A tryptophan stands out from the helical face of this target, a polymerase beta nucleotidyltransferase domain-containing protein from the Terrabacteria group. Its broad ring lies between a stretch rich in charged residues and a hydrophobic patch near the C-terminus, and a 91-residue helical minibinder is designed to span all three.

Target sequence: MGTKPGLLGEDQRARLADAFKDYPCIIAAYQYGSTVRGLAGMLSDLDIALLLDETAPTGVALARVEGLLAHRIFRVLNGGPREVDVVSLNKCSLSFQHTVLRTGQVIYDANPEARRHYEWKVIQAYLDFEPTLRWMRRFQREGWLRRCGLT

Starting binder: MSEEELRELAERMDEELYSASSPEELERLLESWPNGQALLAEVLLEAMIRRAKIVLADPDISPNFREVAEEMLARFKEKLEVVRRFIRRNQ

This is the structural model for those sequences.
Amino acid sequence: MGTKPGLLGEDQRARLADAFKDYPCIIAAYQYGSTVRGLAGMLSDLDIALLLDETAPTGVALARVEGLLAHRIFRVLNGGPREVDVVSLNKCSLSFQHTVLRTGQVIYDANPEARRHYEWKVIQAYLDFEPTLRWMRRFQREGWLRRCGLT
Amino acid sequence: MSEEELRELAERMDEELYSASSPEELERLLESWPNGQALLAEVLLEAMIRRAKIVLADPDISPNFREVAEEMLARFKEKLEVVRRFIRRNQ
């Protein structure tokens, strides 16, 4: 069926692709926030999250890239959103990363395998590790680590 | 082993299990490990499967996140079968 209200359409995503392609470090980009959830009356801000590889700039240089992209996206969309915000997932909390993945839409997907690997890692990290540790401690008490030659 | 050392071992194994792109590659990985380590691999894969199922139980997840979780569930189930066969062969 169609996309939710406020979601970038395929034509809009195609126009944005050229902007994202100028930054080879971008593995993928997501649209998130109220525009994705279809909240009534939201012809307002467009929130974009970037997934970056290890070649990405950091600190001030990264902030500059985020700002330049936000400006370019705003111009490409020619006044559709009131504002455009661009953040990098890599520097955000795990909780925020999970929220973007859970509810956001992939709008640019330059390296699908890297994106899937990242999303798997967030799934693994976000859900409680305690049950796994409990199993490992049980196995340690039963001596299996010695039998494996790990201790 | 300390709790930190157990987490590091689990994280290394998780990445190795994820990265094995074929049953043959996974079997080579299992053969490279000390005797019995495949039992820990079975536990880790079962945990990965459970986590994928928890994600899929949420009706409100995005389509792309659902696709990732579904693909991971299918891949980990295949890997789990390989690991279980390996364990049976080496009992």
């Amino acid at each position: 069926m169609g996309t939710k209200p406020g979601l970038l359409g395929e034509d809009q995503r195609a126009r944005l692709a050229d902007a994202f392609k100028d930054y080879p470090c971008i593995i993928a980009a997501y649209q998130y926030g109220s525009t994705v959830r279809g909240l009534a009356g939201m012809l307002s801000d467009l929130d974009i999250a970037l997934l970056l590889d290890e070649t990405a700039p950091t600190g001030v240089a990264l902030a500059r890239v985020e700002g330049l992209l936000a400006h370019r996206i705003f111009r490409v969309l020619n006044g559709g959103p009131r504002e455009v915000d661009v953040v990098s997932l890599n520097k955000c909390s795990l909780s925020f990363q999970h929220t973007v993945l859970r509810t956001g839409q992939v709008i640019y997907d330059a390296n699908p395998e890297a994106r899937r690997h990242y999303e798997w890692k967030v799934i693994q990290a976000y859900l409680d590790f305690e049950p796994t540790l409990r199993w490992m401690r049980r196995f340690q008490r039963e001596g299996w680590l010695r039998r494996c030659g790990l201790t | 082993m300390s709790e930190e050392e157990l987490r590091e071992l689990a994280e290394r194994m998780d990445e190795e299990l994820y990265s094995a792109s074929s049953p043959e590659e996974l079997e080579r990985l299992l053969e490279s490990w000390p005797n019995g380590q495949a039992l820990l691999a079975e536990v880790l894969l079962e945990a990965m499967i459970r986590r994928a199922k928890i994600v899929l139980a949420d009706p409100d997840i995005s389509p792309n996140f659902r696709e990732v979780a579904e693909e991971m569930l299918a891949r980990f189930k295949e890997k789990l079968e390989v690991v279980r066969r390996f364990i049976r062969r080496n009992q």

Every structure and binding outcome here is a computer prediction, not a measurement. The tryptophan is W120, and all residues numbered above 91 belong to the target. Mutations are always in the binder, and each variant is built on and compared with the reference, the best design so far.

Problem: What happens with L39→E and A47→S in helix 3, plus N64→S in helix 4?

Solution: The variant ranks about the same, so the starting design remains the reference. E39 settles against target F139 and S47 hydrogen-bonds to T132, while S64 loosens the contact with V106. Small gains and losses may cancel.

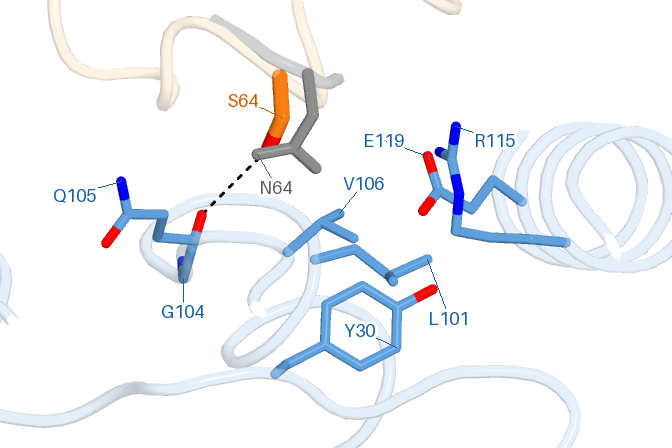
N64→S near target G104 and V106, with the old side chain gray, the new one orange and target residues blue. Each close-up shows one of several predicted models, with close polar atoms joined by dashes; a bond that most other predictions lack is treated as absent in the text.

Problem: How do L9→A in helix 1, A47→R and the loop mutation S62→N fare?

Solution: They rank far lower. S62 hydrogen-bonds to the target backbone at L101, R102 and G104, whereas N62 loses the L101 bond and the packing against T103. R47 gains a bond to T132, but the loop may need the smaller serine.

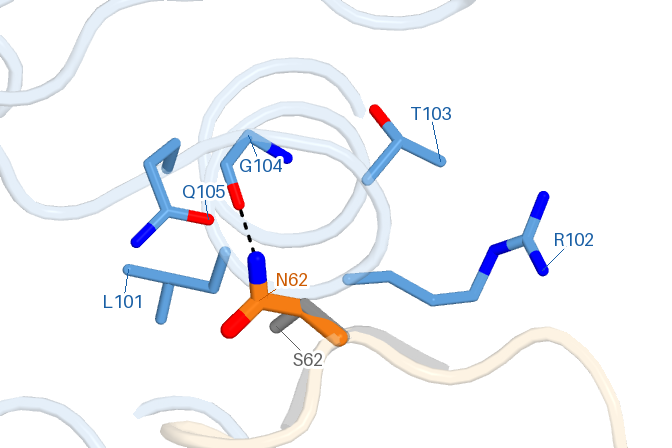
S62→N beside target L101, R102 and G104.

Problem: Helix 1 takes R7→Y, D14→H and Y18→S. What follows?

Solution: The variant is predicted to bind far more weakly and cannot be placed reliably. In the reference, R7 lies against target F129, D14 against W120, and Y18 against H117 and W120. Serine probably cannot cover the surface that tyrosine does.

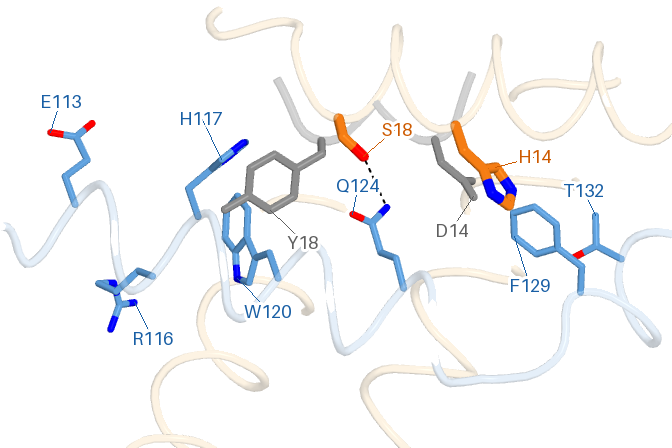
Y18→S and D14→H with target H117, W120 and Q124.

Problem: What about A10→T in helix 1, L44→A and I54→R in helix 3, and S62→R?

Solution: This set ranks far lower, with no dependable structure. The reference rests A10 on target F129 and M136, and I54 on L127, while L44 only grazes T132. Long, charged arginines plausibly suit neither the leucine contact nor the close backbone pairing at 62.

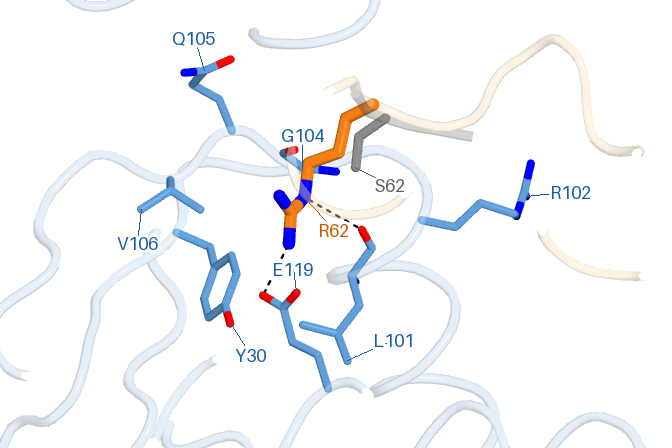
S62→R near target L101, R102 and G104.

Problem: Where do M1→F, A10→G, the loop mutation D60→F and helix 4's F65→L leave the design?

Solution: It ranks about level, and the reference stays. F1 keeps methionine's contacts, G10 loses most of alanine's, and position 60 still hardly reaches target R102. L65 gives up H98 and E119 but holds L101, R102 and I123, suggesting that a ring is dispensable there.

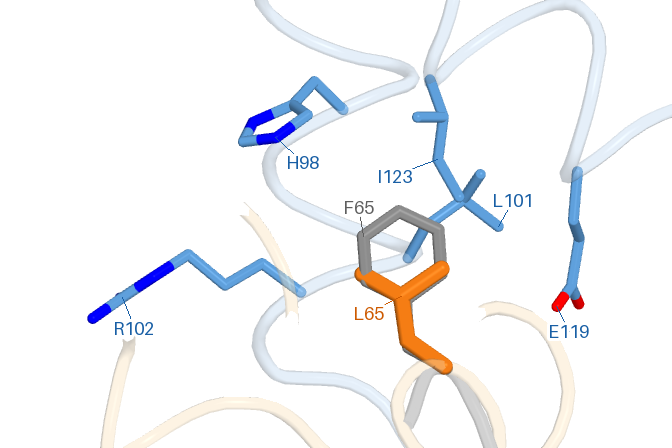
F65→L among target H98, L101, R102 and I123.

Problem: What comes of E3→F, the loop mutation N35→D, and V43→I and R51→L in helix 3?

Solution: Predicted binding is weaker. F3 forfeits the salt bridge to target R137. L51 spreads onto W120 and I123 but cannot make arginine's hydrogen bond to the D128 backbone. I43 trades W135 for M136, and D35 stays peripheral. The added packing apparently fails to repay the lost polar bonds.

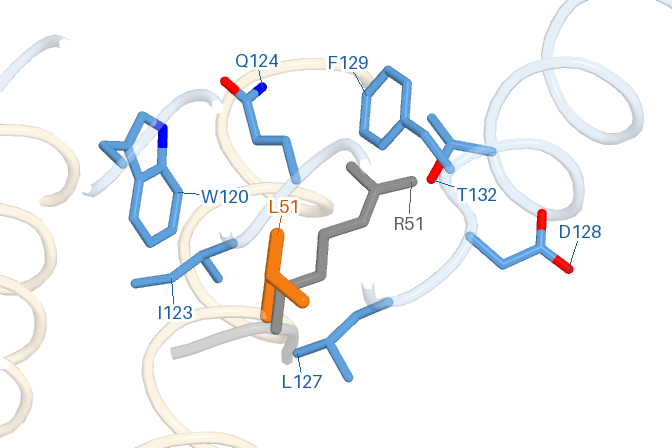
R51→L with target W120, Q124, L127 and D128.

Problem: How does the binder respond to E3→R, V55→S, F65→Y and R75→N?

Solution: It ranks lower. R3 puts a positive charge beside target R137, where glutamate forms a salt bridge, and S55 loses valine's packing on I123. These costs may outweigh Y65's new hydrogen bond to H98 and the removal of R75's charge from beside R116.

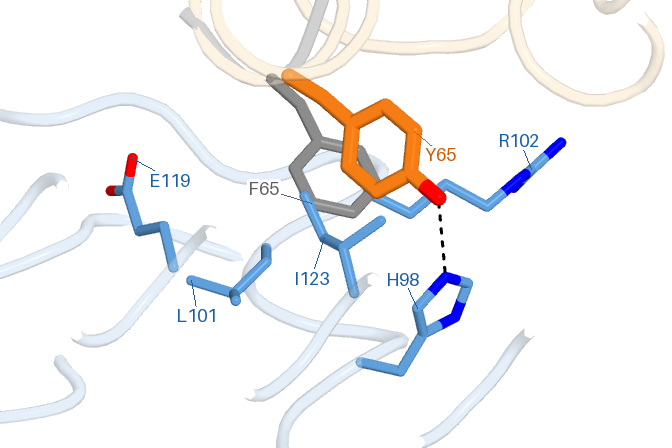
F65→Y beside target H98, L101 and I123.

Problem: Suppose R7→M and Y18→K accompany S62→L. What then?

Solution: The variant ranks far lower, and its position on the target is uncertain. Lysine removes the ring lying on target H117 and W120, and leucine has no hydroxyl to offer the backbone around L101. Either loss could matter.

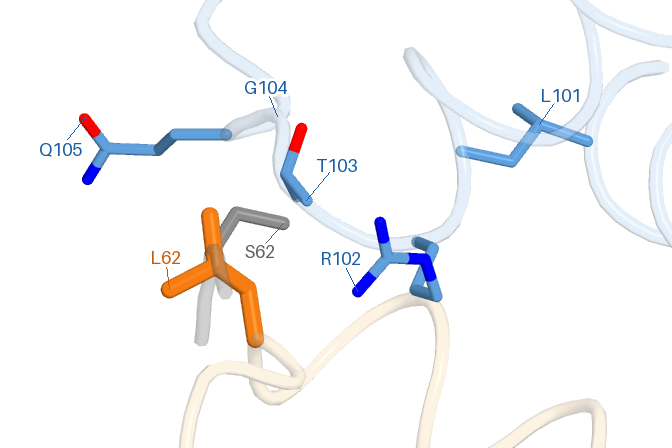
S62→L beside target L101, R102 and T103.

Problem: What is the effect of E15→D in helix 1 with N64→E and F65→Q in helix 4?

Solution: Binding is predicted to be far weaker, and no trustworthy arrangement emerges. Aspartate may be too short for E15's hydrogen bond to target H117. E64 introduces charge where asparagine meets V106, and polar Q65 probably suits L101 and I123 poorly.

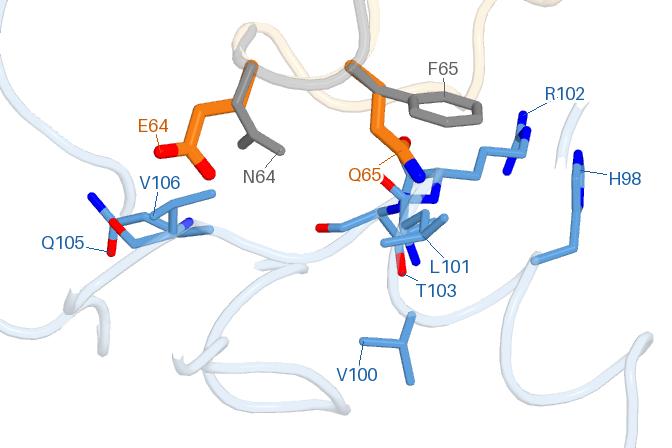
F65→Q and N64→E, overlaid on the reference pose, near target L101, R102 and V106.

Problem: How does R7→Y do alongside P34→E in a loop and Q37→N in helix 3?

Solution: The combination ranks lower. Y7 keeps target F129 and adds L133, and E34 still meets C148, but the shorter N37 loses L150. Binder L40 also leaves W144, so the fit against the target's C-terminal patch may suffer.

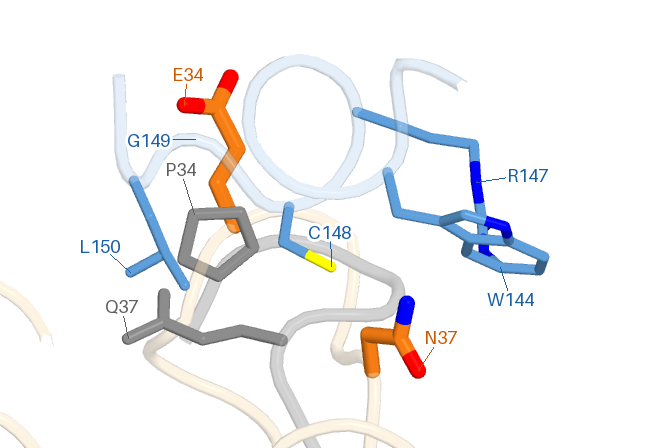
P34→E and Q37→N near target W144, C148 and L150.

Problem: What happens when Y18→M joins L40→A, V43→F and R51→M in helix 3?

Solution: The design ranks far lower, without a credible model of the complex. Alanine probably cannot reach L40's target partners, M136 and W144, while phenylalanine may crowd W135 and F139. The methionines also lack the hydrogen-bonding groups of Y18 and R51.

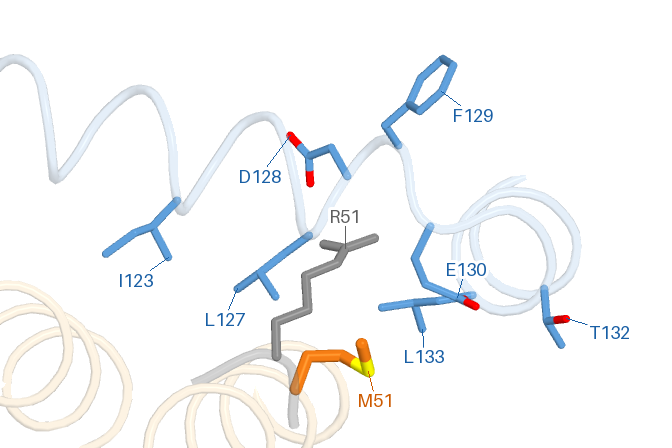
R51→M with target L127, D128 and F129.

Problem: A10→L, L40→M and M72→Y each alter a different helix. How do they fare together?

Solution: They are predicted to bind far more weakly. L10 retains target F129 and M136, M40 adds L145 and L150, and Y72 adds R116. Binder R7 and E15 lose packing, but the contacts do not explain so large a drop.

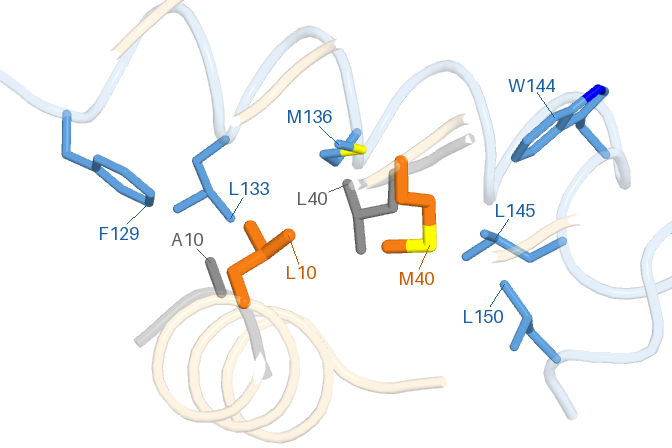
L40→M and A10→L among target F129, M136 and W144.

Problem: What results from M1→L at the N-terminus, D14→S and Q37→F?

Solution: The ranking is essentially unchanged, and the reference is kept. L1 preserves the backbone bond to target Q140 but loses L145, which F37 picks up along with C148. S14 still meets W120. These positions appear fairly tolerant.

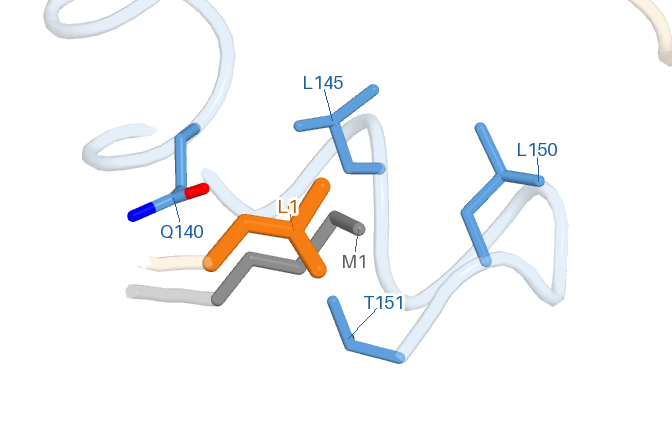
M1→L near target Q140, L145 and T151.

Problem: Where does a variant with P34→L, Q37→D, V43→I and S62→D land?

Solution: It ranks far lower, and its contacts cannot be read with confidence. In the reference, P34 and Q37 touch target C148 and L150, and S62 bonds to backbone. Aspartate's side chain cannot donate a hydrogen bond as serine's can, which is one possible cause.

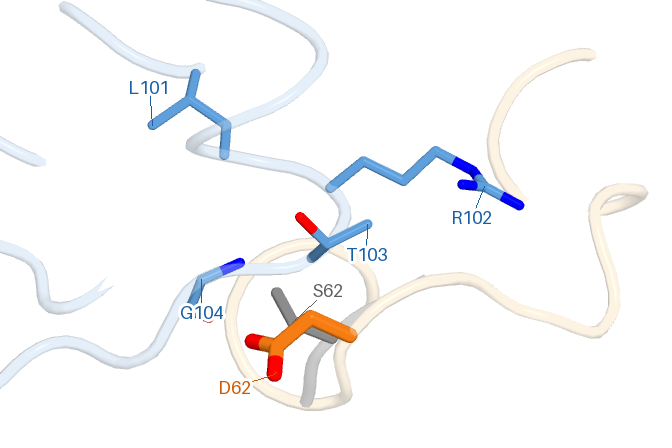
S62→D beside target L101, R102, T103 and G104.

Problem: What do L40→I, S62→Q and helix 4's V68→K bring?

Solution: Predicted binding is far weaker. I40 exchanges target M136 and W144 for F139, and Q62 merely leans on R102, with serine's hydrogen bonds gone. K68 forms a salt bridge with E119 but also approaches the positive R115, which may offset the gain.

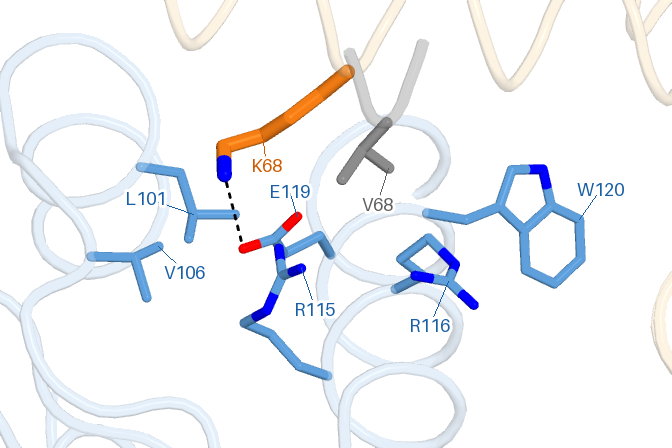
V68→K near target R115, E119 and W120.

Problem: How do L39→E and N64→S fare with R51→K?

Solution: The variant ranks higher and becomes the reference. K51 keeps the packing on target Q124 and L127, and hydrogen-bonds to the backbone of Q124 in place of D128. E39 and S64 make only glancing contact. That pair changes little when combined with A47→S, so lysine is the likeliest contributor, although it is never tested alone.

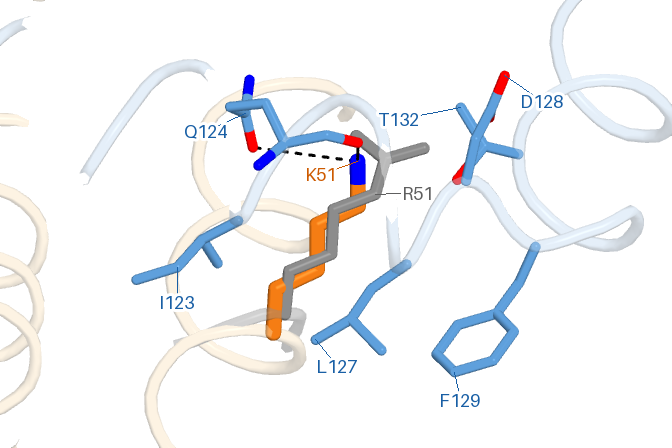
R51→K with target Q124, L127 and D128.

Problem: On this reference, what follows from V43→I and V55→A in helix 3, with F65→M and M72→G in helix 4?

Solution: The variant is predicted to bind more tightly, and all four mutations carry forward. I43 adds target R138 to W135 and F139, and binder L40 now reaches those two rings as well. Flexible M65 keeps L101, R102 and I123. A55 largely withdraws from I123, and G72 from W120 and I123. Smaller side chains may let the helices settle differently, but no single mutation can take the credit.

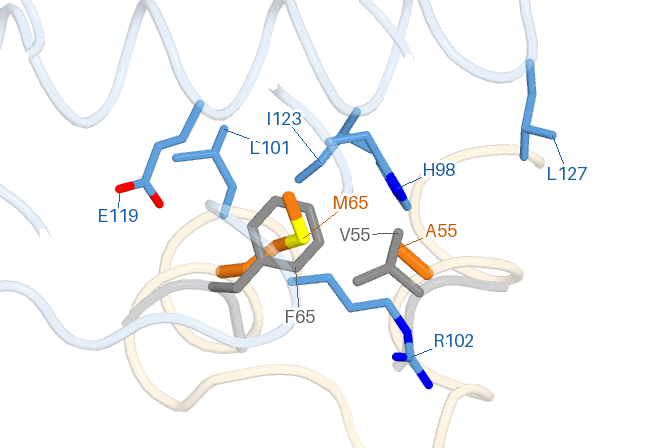
F65→M and V55→A among target L101, R102 and I123.

Problem: What happens with L40→V and K51→R in helix 3, plus V68→Y and F76→K in helix 4?

Solution: The variant ranks lower, and the binder shifts on the target. V40 loses W135 and W144. R51 leaves Q124 and the salt bridge that K51 now makes with D128, pairing with E130 near the positive R134. Y68 and K76 both bond to D128, while binder Y18 comes off H117 and W120. The new polar contacts seem not to compensate for those displaced.

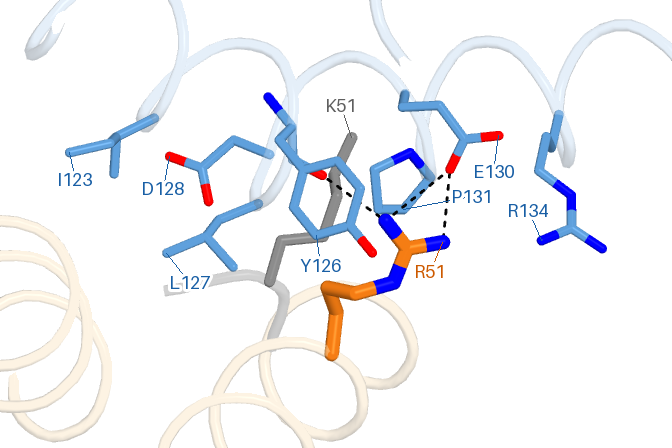
K51→R near target D128, E130 and R134.

The best design overall carries L39→E, V43→I, R51→K, V55→A, N64→S, F65→M and M72→G. It ranks far higher than the start, and its interface is predicted with confidence.

Final binder: MSEEELRELAERMDEELYSASSPEELERLLESWPNGQAELAEILLEAMIRKAKIALADPDISPSMREVAEEGLARFKEKLEVVRRFIRRNQ

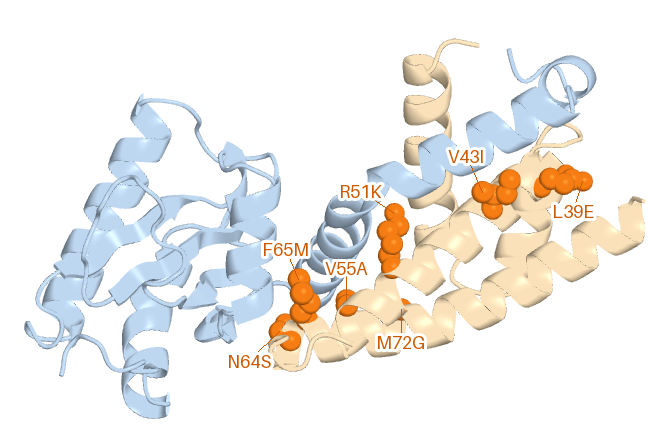
The whole final complex, with the target pale blue, the binder pale orange and side chains that differ from the start as orange spheres.

The predictions favor a binder that holds the whole length of the site, though grouped mutations make each preference an inference. At one end, they favor a small serine at 62 bonding to the target backbone at L101 and R102, and a nonpolar residue such as methionine at 65 against L101 and I123. In the best design, D58 and D60 also pair with R102, and S64 bonds to R115 and E119.

In the middle, they favor Y18, V68 and F76 around target W120, with E15 bonded to H117 and a lysine at 51 reaching Q124 and D128. At the other end, they favor leucine at 40 and accept isoleucine or valine at 43, against the aromatic patch of W135, F139 and W144.

The changes to avoid are those seen only in lower-ranking variants: replacing S62, Y18 or L40, removing the positive charge at 51 or the negative charge at 3, and putting a polar group at 65. Extra bulk and extra contacts do not by themselves predict tighter binding.